The starting design is an antibody Fv directed at galactoside O-acetyltransferase. Residues are numbered sequentially along each chain. All structures are computed, and the effect of each substitution is inferred from prediction rather than measured.

Target: MNILKRLLKMKGNTPTVVYTSGGFNGKLIGKPDQIGDFSVINYGGDVIIGKNVKIGYGVIIISASTITGTDSSKYIKNPVKIGDNVEIGSNATVLPGVTIGDNATVGAGAVVTEDVPPNSVVVGVPAKVVKWKNKSES

Starting design: VH: EVQLVESGGGLVQPGGSLRLSCAASGFTISNYEMHWVRQAPGKGLEWVAYIDLLVDQTYYADSVKGRFTISADTSKNTAYLQMNSLRAEDTAVYYCARAIGTVVSIGYGLGYWGQGTLVTVSS VL: DIQMTQSPSSLSASVGDRVTITCRASQSISFFFAWYQQKPGKAPKLLIYSGNTLHSGVPSRFSGSRSGTDFTLTISSLQPEDFATYYCQQQKRGSPYTFGQGTKVEIK

Backbone model:
């Protein structure tokens, strides 16, 4: 068997984006228009994705929280909702329970720990609003 | 045109039960947050509950938790508030309201309201 | 729970006056709040949401602003139809969507 041919087939057929429930009973509704390689969408606690959503490379979206070892038989659904026309920069992380409002931009490398208002740009760790998109040109 | 019509209010004795309905038209309720807000006579607004059918989530004010249940029947495009173990302090006009944005949106206020239905809890 | 403390509880003003109503959140709610107007015997009407965004059909004399946890509704030139009670509401998910106590605006 040709090992090189197997490596090329694996590379060409290997999934580069992971959609997983993580073993929980969550659902995924919607899909991004674009999503970069090595991104992970964990929909175990539900993930809802609006229209015209663009997701960069290596983005991690987590909707299921692991209950601590003190109560290992339970998990908490913390739905992640992504509004319409949202852009999520490469290497960003979206934590459980976050809603990202319509037209928001999440900067590259941001860690989104709280809801993101519509029409805002958030950056950093933890992500904070740094500007608003509703302003006039100038 | 978006419309919300509440019904089911009336006089009920303490400890009793009542079911309110909110018939919606002009939109599909499963795509929006549906809320109940109440106002006791001469008092301010008090948020009661909301429902998001898309992710099977309901939320309640502490004052009604365990006694009230919000639900919906999408085939009838109608939201409900089941009120059990009623108390005098539950006397209010009950409004059904819808958020402007869909269930994937946040930061949008309650843009659409019904005209309310009166619930009176007294002996 | 997040408390919304609204002041003043009432005010009297003349047509043309600039009116300011404030609401303070007991903790950070970012821009997740709204302002409502309610006239006697009517359902509330949304004025402003998501910081300072006017709802469709709301006159431009209404404006909203935020400084930290303090939120302000301003009516730049009071009109006779602005006689009403005004409520703020916080909308931070993970908490009850608490209203302020209301401000009654009386027009002389």
């Amino acid at each position: 068997m040709n090992i090189l041919k197997r490596l090329l087939k694996m590379k060409g057929n290997t999934p580069t984006v992971v959609y997983t429930s993580g073993g929980f009973n969550g659902k995924l509704i919607g899909k991004p228009d674009q999503i970069g390689d090595f991104s992970v969408i964990n929909y175990g606690g539900d993930v809802i994705i609006g229209k015209n959503v663009k997701i960069g490379y290596g983005v991690i979206i987590i909707s299921a929280s692991t209950i601590t070892g003190t109560d290992s038989s339970k998990y908490i659904k913390n739905p992640v909702k992504i509004g319409d026309n949202v852009e999520i920069g490469s290497n960003a992380t979206v934590l459980p329970g976050v809603t990202i409002g319509d037209n928001a931009t999440v900067g590259a490398g941001a860690v989104v720990t709280e809801d993101v208002p519509p029409n805002s740009v958030v950056v950093g760790v933890p992500a904070k609003v740094v500007k608003w998109k509703n302003k006039s040109e100038s | 045109e978006v419309q919300l019509v509440e019904s089911g209010g009336g006089l009920v004795q303490p400890g009793g039960s009542l079911r309110l309905s909110c018939a919606a038209s002009g939109f599909t309720i499963s795509n929006y947050e549906m809320h109940w807000v109440r106002q006791a006579p001469g008092k301010g607004l008090e948020w009661v509950a909301y429902i998001d059918l898309l992710v099977d989530q309901t939320y309640y004010a502490d004052s009604v938790k365990g006694r009230f249940t919000i639900s919906a029947d999408t085939s009838k495009n109608t939201a409900y508030l089941q009120m059990n173990s009623l108390r005098a302090e539950d006397t209010a006009v009950y409004y059904c309201a819808r958020a402007i944005g869909t269930v994937v949106s946040i930061g949008y206020g309650l843009g659409y309201w019904g005209q309310g239905t009166l619930v009176t809890v007294s002996s | 729970d997040i408390q919304m403390t609204q002041s003043p509880s009432s005010l009297s003003a003349s047509v043309g006056d600039r009116v300011t109503i404030t609401c303070r959140a007991s903790q950070s709610i970012s821009f997740f709040f709204a302002w409502y107007q309610q006239k006697p015997g009517k359902a509330p009407k949304l004025l402003i949401y998501s910081g300072n965004t006017l709802h469709s059909g709301v006159p431009s004399r209404f404006s909203g602003s935020r400084s930290g946890t303090d939120f302000t509704l301003t009516i730049s030139s009071l009109q006779p139809e602005d006689f009403a009670t005004y409520y703020c509401q916080q909308q931070k998910r993970g908490s009850p969507y608490t209203f302020g106590q209301g401000t009654k605006v009386e027009i002389k």

CDR-H2 lies against the target's strands. VH D52 and D56 form salt bridges with target K81 and K27, while VH L54, V55 and Q57 cover a patch that includes target I48 and P79. CDR-H3 runs from these strands to the target loops bearing T99, D102, D115 and P118. VL F31, F32 and R93 complete the interface around target D115, P117 and W132.

## Variant 1: VH G107→Y

VH G107, in CDR-H3, has no steady contact with the target. G107→Y within the binding region is predicted to disfavor binding. The variant cannot be placed confidently on the target, so contacts offer no explanation, although the loop in this design may struggle to accommodate a ring. The starting design is kept.

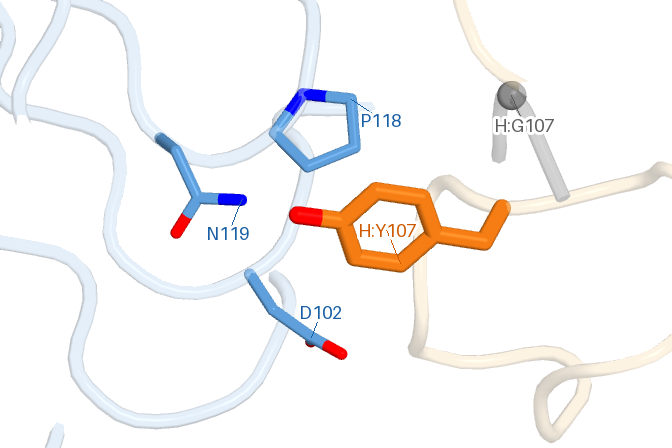
VH G107→Y laid onto the earlier design's pose, with the old residue in gray, the new one in orange and target D102, P118 and N119 in blue. These views use one predicted model apiece and draw its polar contacts as dashes; the discussion ignores those that don't recur across predictions.

## Variant 2: VH I106→G

VH I106, in CDR-H3, rests against target T99 and D115. With I106→G, the binder is predicted to bind more tightly, and this becomes the best design so far. Glycine only grazes target T99, G101 and P118, but its surroundings adjust. VH S105 now hydrogen-bonds to target D102 backbone to backbone, VH Y108 leaves P118 and bonds to D115, and VL F31 reaches P117. The backbone bond from VH V103 to target K81 is lost. Removing the side chain probably lets the loop settle more favorably.

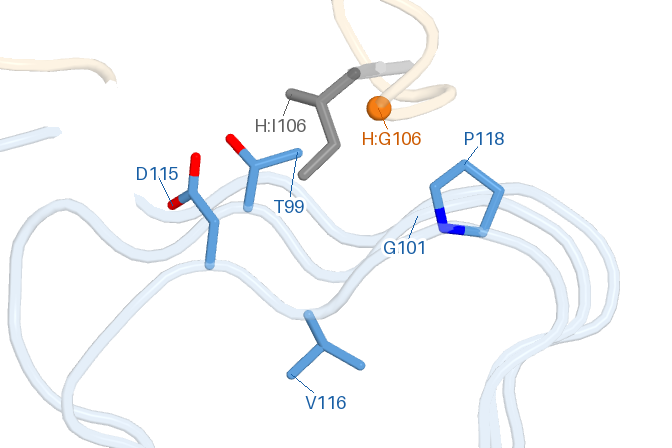
VH I106→G with target T99, G101, D115, V116 and P118.

## Variant 3: VH S105→Y

VH S105 makes the CDR-H3 backbone hydrogen bond to target D102. S105→Y leaves the predicted hold on the target far looser than in the best design so far, and serine stays. No reliable pose emerges. A large ring may not fit where the two backbones come so close.

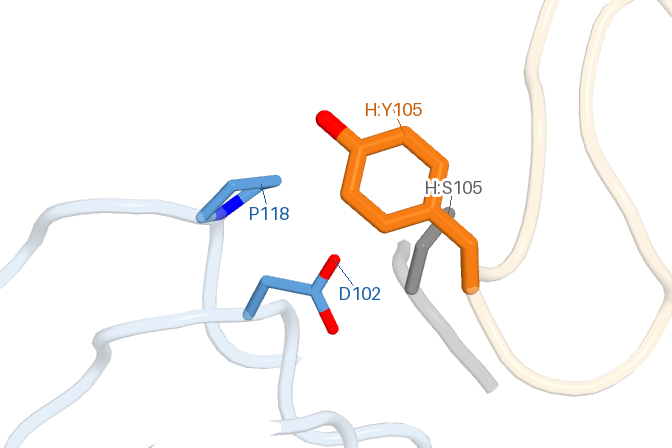
VH S105→Y with target D102 and P118.

## Variant 4: VH Q57→V

VH Q57, in CDR-H2, lies against target P79. Q57→V is predicted to strongly disfavor binding and is dropped. Valine still touches P79, VH V103 regains its bond to target K81, and VH Y108 adds packing against target D115. These contacts do not explain the decline.

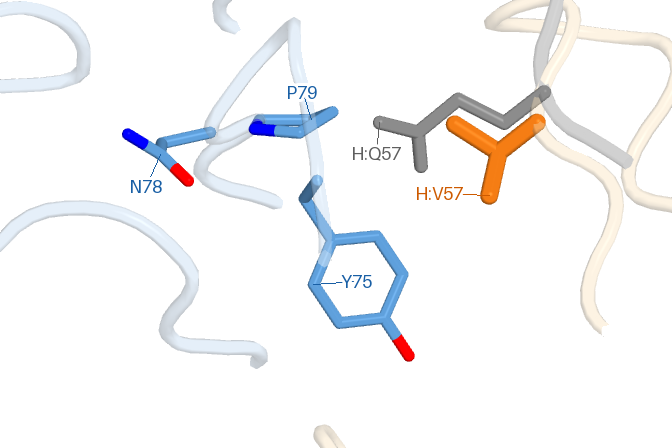
VH Q57→V with target Y75, N78 and P79.

## Variant 5: VH S105→T

Here VH S105, the backbone partner of target D102, gains a methyl group. With S105→T, the binder is expected to bind much less tightly, so serine is retained. The pose is again uncertain. Threonine keeps the hydroxyl, which suggests that, as with tyrosine, the difficulty lies in added bulk or altered backbone preference.

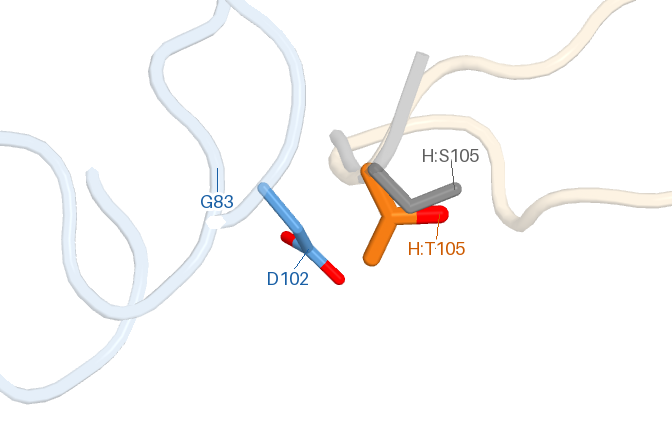
VH S105→T with target G83 and D102.

## Variant 6: VL R93→K

VL R93, in CDR-L3, sits near the like charge of target K81. R93→K leaves the modelled hold about as it was, and arginine remains. Lysine hydrogen-bonds to target T99, lies against D115 and forms a salt bridge with it. These contacts bring no clear benefit, and either positive side chain seems acceptable.

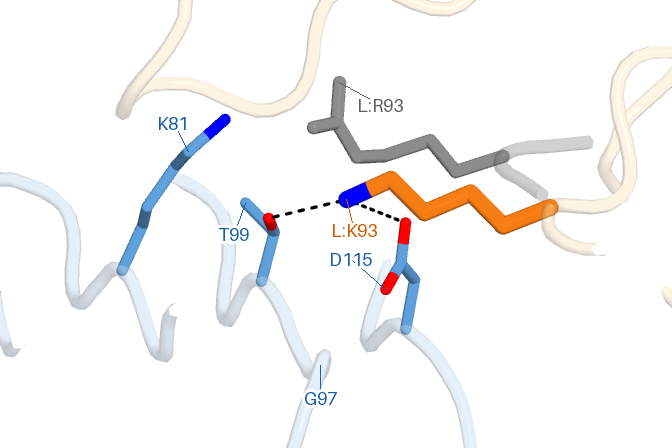
VL R93→K with target K81, G97, T99 and D115.

## Variant 7: VH G106→L and VL F31→Y

VH G106 brushes target T99, G101 and P118, while VL F31, in CDR-L1, lies against target P117, V129 and W132. Together, G106→L and F31→Y are predicted to strongly disfavor binding, and the pair is set aside. VL Y31 keeps the same partners, and VH L106 meets target D115. The bond from VH V103 to target K81 returns, while the backbone bond from VH S105 to target D102 disappears. This partial reversal of variant 2 points to renewed bulk at VH 106, though neither substitution is isolated.

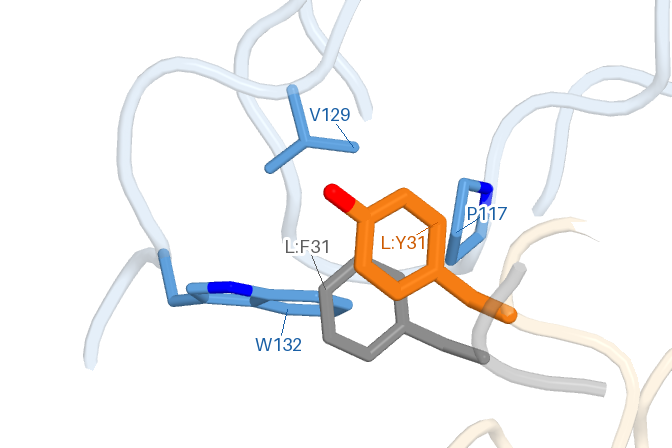
VL F31→Y with target P117, V129 and W132.

## Variant 8: VL F31→I

This substitution replaces the VL F31 ring that contacts target P117, V129 and W132. With F31→I, the binder is predicted to bind less tightly, so phenylalanine stays. Isoleucine keeps P117 and W132 but misses V129. Aromatic rings often stack well on proline, and a shorter, branched side chain may cover this surface less well.

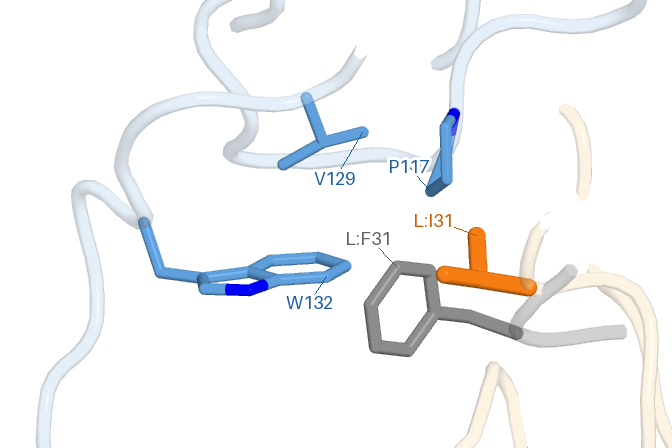
VL F31→I with target P117, V129 and W132.

## Variant 9: VH V104→T

VH V104, in CDR-H3, touches target I48, K81 and G83 and shares a backbone hydrogen bond with G83. V104→T leaves the computed hold tighter and is carried forward. Threonine keeps that bond and the contacts with I48 and K81, but no longer packs against G83. No new bond explains the gain. A similarly shaped but more polar side chain may simply suit the neighborhood of a lysine.

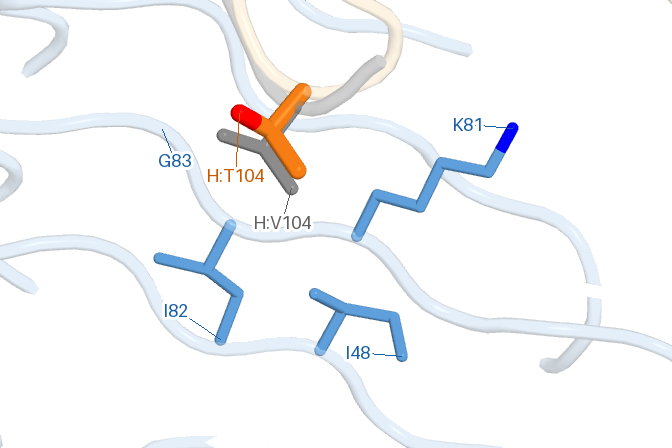
VH V104→T with target I48, K81, I82 and G83.

## Variant 10: VL S30→T

VL S30, in CDR-L1, makes no consistent target contact. S30→T is predicted to have a roughly neutral influence on binding and is not adopted. Threonine just reaches target E114, and elsewhere the salt bridge between VH D56 and target K27 is lost. The position appears peripheral, and that bridge may not be essential.

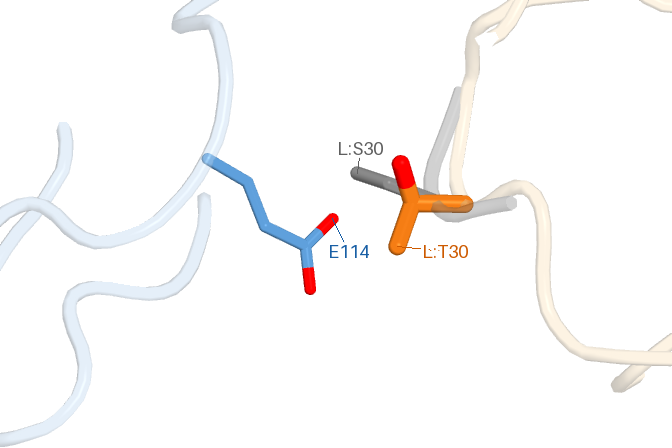
VL S30→T with target E114.

## Variant 11: VH G107→Y

In the best design so far, VH G107 lightly touches target P118. With G107→Y, the binder is predicted to bind more tightly, and tyrosine is carried forward. Its ring lies on P118, and it hydrogen-bonds to target N119. The same substitution fared worse in variant 1, before VH I106→G and V104→T. Those changes probably position the loop to present the ring, although their separate contributions are untested.

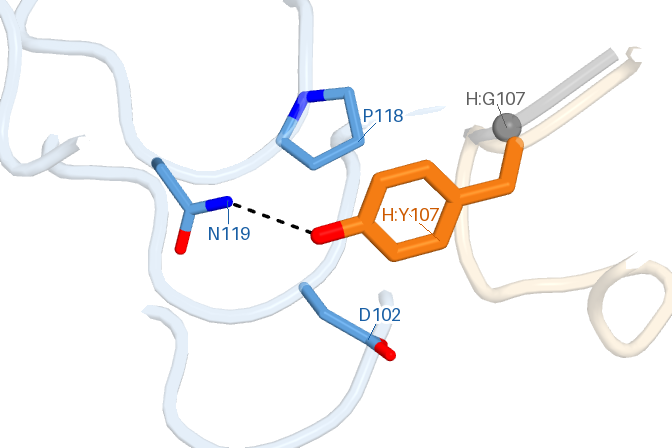
VH G107→Y with target D102, P118 and N119.

## Variant 12: VH V55→Q and VH Y107→H

VH V55, in CDR-H2, sits among target D46, I48, P79 and K81, and VH Y107 engages target P118 and N119. V55→Q with Y107→H leaves the predicted hold far looser, and both are dropped. The pose shifts: VH Q55 meets target I29 and I48, while VH H107 meets D102 and P118 without bonding to N119. VL S30 and F31 pick up target D115 and G101, respectively, but VH D52 loses its bridge to K81, and VH L54 loses K27 and I48. A longer polar residue may unseat CDR-H2, though histidine could contribute too.

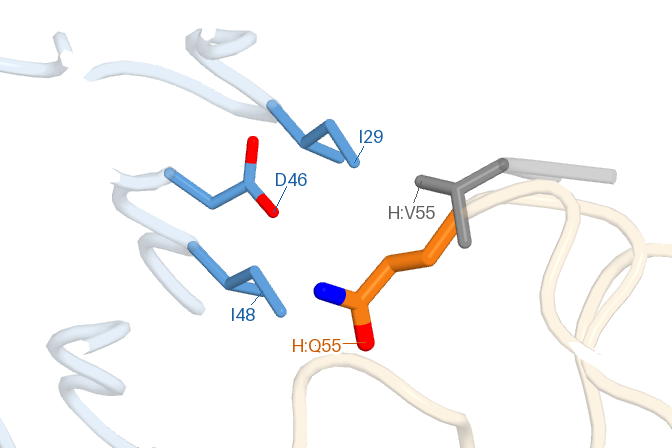
VH V55→Q with target I29, D46 and I48, showing the old binder laid onto the new pose.

## Variant 13: VL F31→Y and VL F32→K

In CDR-L1, VL F31 now touches target P117 and W132, and VL F32 touches D115 and P117. Together, F31→Y and F32→K are predicted to favor binding, giving a new best design so far. VL Y31 trades W132 for P118 while keeping P117, and VL K32 forms a salt bridge with D115. A positive charge plausibly suits this aspartate better than a phenyl ring does, but the credit cannot be divided between the substitutions.

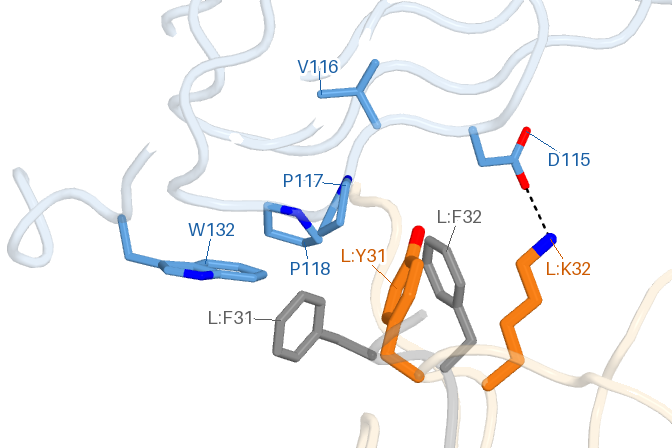
VL F31→Y and F32→K with target D115, V116, P117, P118 and W132.

## Variant 14: VH L54→M

VH L54, in CDR-H2, makes a backbone hydrogen bond to target K27 and rests on I29. With L54→M, the binder is expected to bind about as tightly, and leucine is kept. Methionine preserves both contacts and adds target I48, suggesting that either hydrophobic side chain serves.

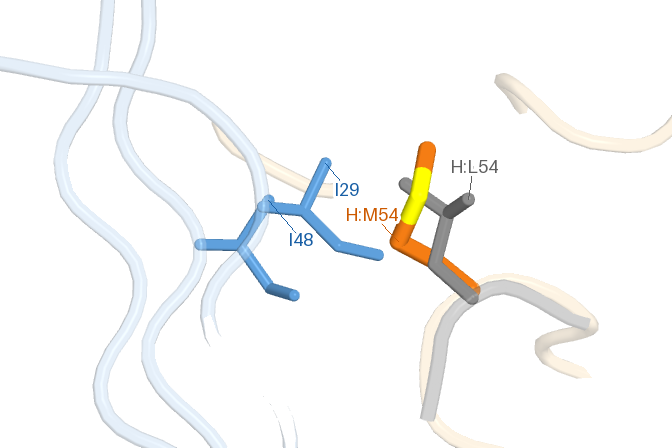
VH L54→M with target I29 and I48.

## The resulting design

The best design overall is variant 13, which carries VH V104→T, I106→G and G107→Y and VL F31→Y and F32→K. Its modelled interface is confident, and it is predicted to bind far better than the starting design.

Final design: VH: EVQLVESGGGLVQPGGSLRLSCAASGFTISNYEMHWVRQAPGKGLEWVAYIDLLVDQTYYADSVKGRFTISADTSKNTAYLQMNSLRAEDTAVYYCARAIGTVTSGYYGLGYWGQGTLVTVSS VL: DIQMTQSPSSLSASVGDRVTITCRASQSISYKFAWYQQKPGKAPKLLIYSGNTLHSGVPSRFSGSRSGTDFTLTISSLQPEDFATYYCQQQKRGSPYTFGQGTKVEIK

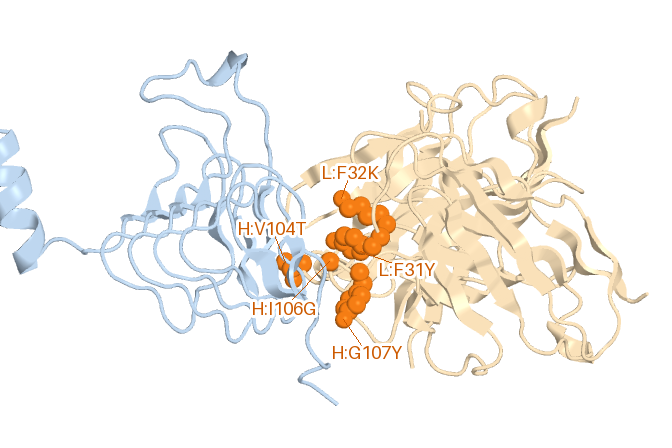
The final complex, with the target in pale blue, the binder in pale orange and side chains that differ from the start as orange spheres.

Along the target's strands, the predictions favor acidic VH D52 and D56 facing K81 and K27, leucine or methionine at VH 54, and compact V55 against I48 and P79. Glutamine is strongly preferred to valine at VH 57.

In CDR-H3, they favor small residues: VH T104 and S105 bond to the backbone of target G83 and D102, and G106 appears to let the loop settle. In that setting, VH Y107 covers target P118 and bonds to N119. Target D115 is met by polar and positive partners, VH Y108 and VL K32 and R93, while an aromatic ring at VL 31 suits target P117.

The predictions argue against enlarging VH 105, placing bulky aliphatic residues at VH 106, replacing the VL 31 ring with isoleucine, and combining VH V55→Q with Y107→H. Extra contacts alone do not ensure a predicted gain, and a substitution can be worth retesting once its neighbors have changed.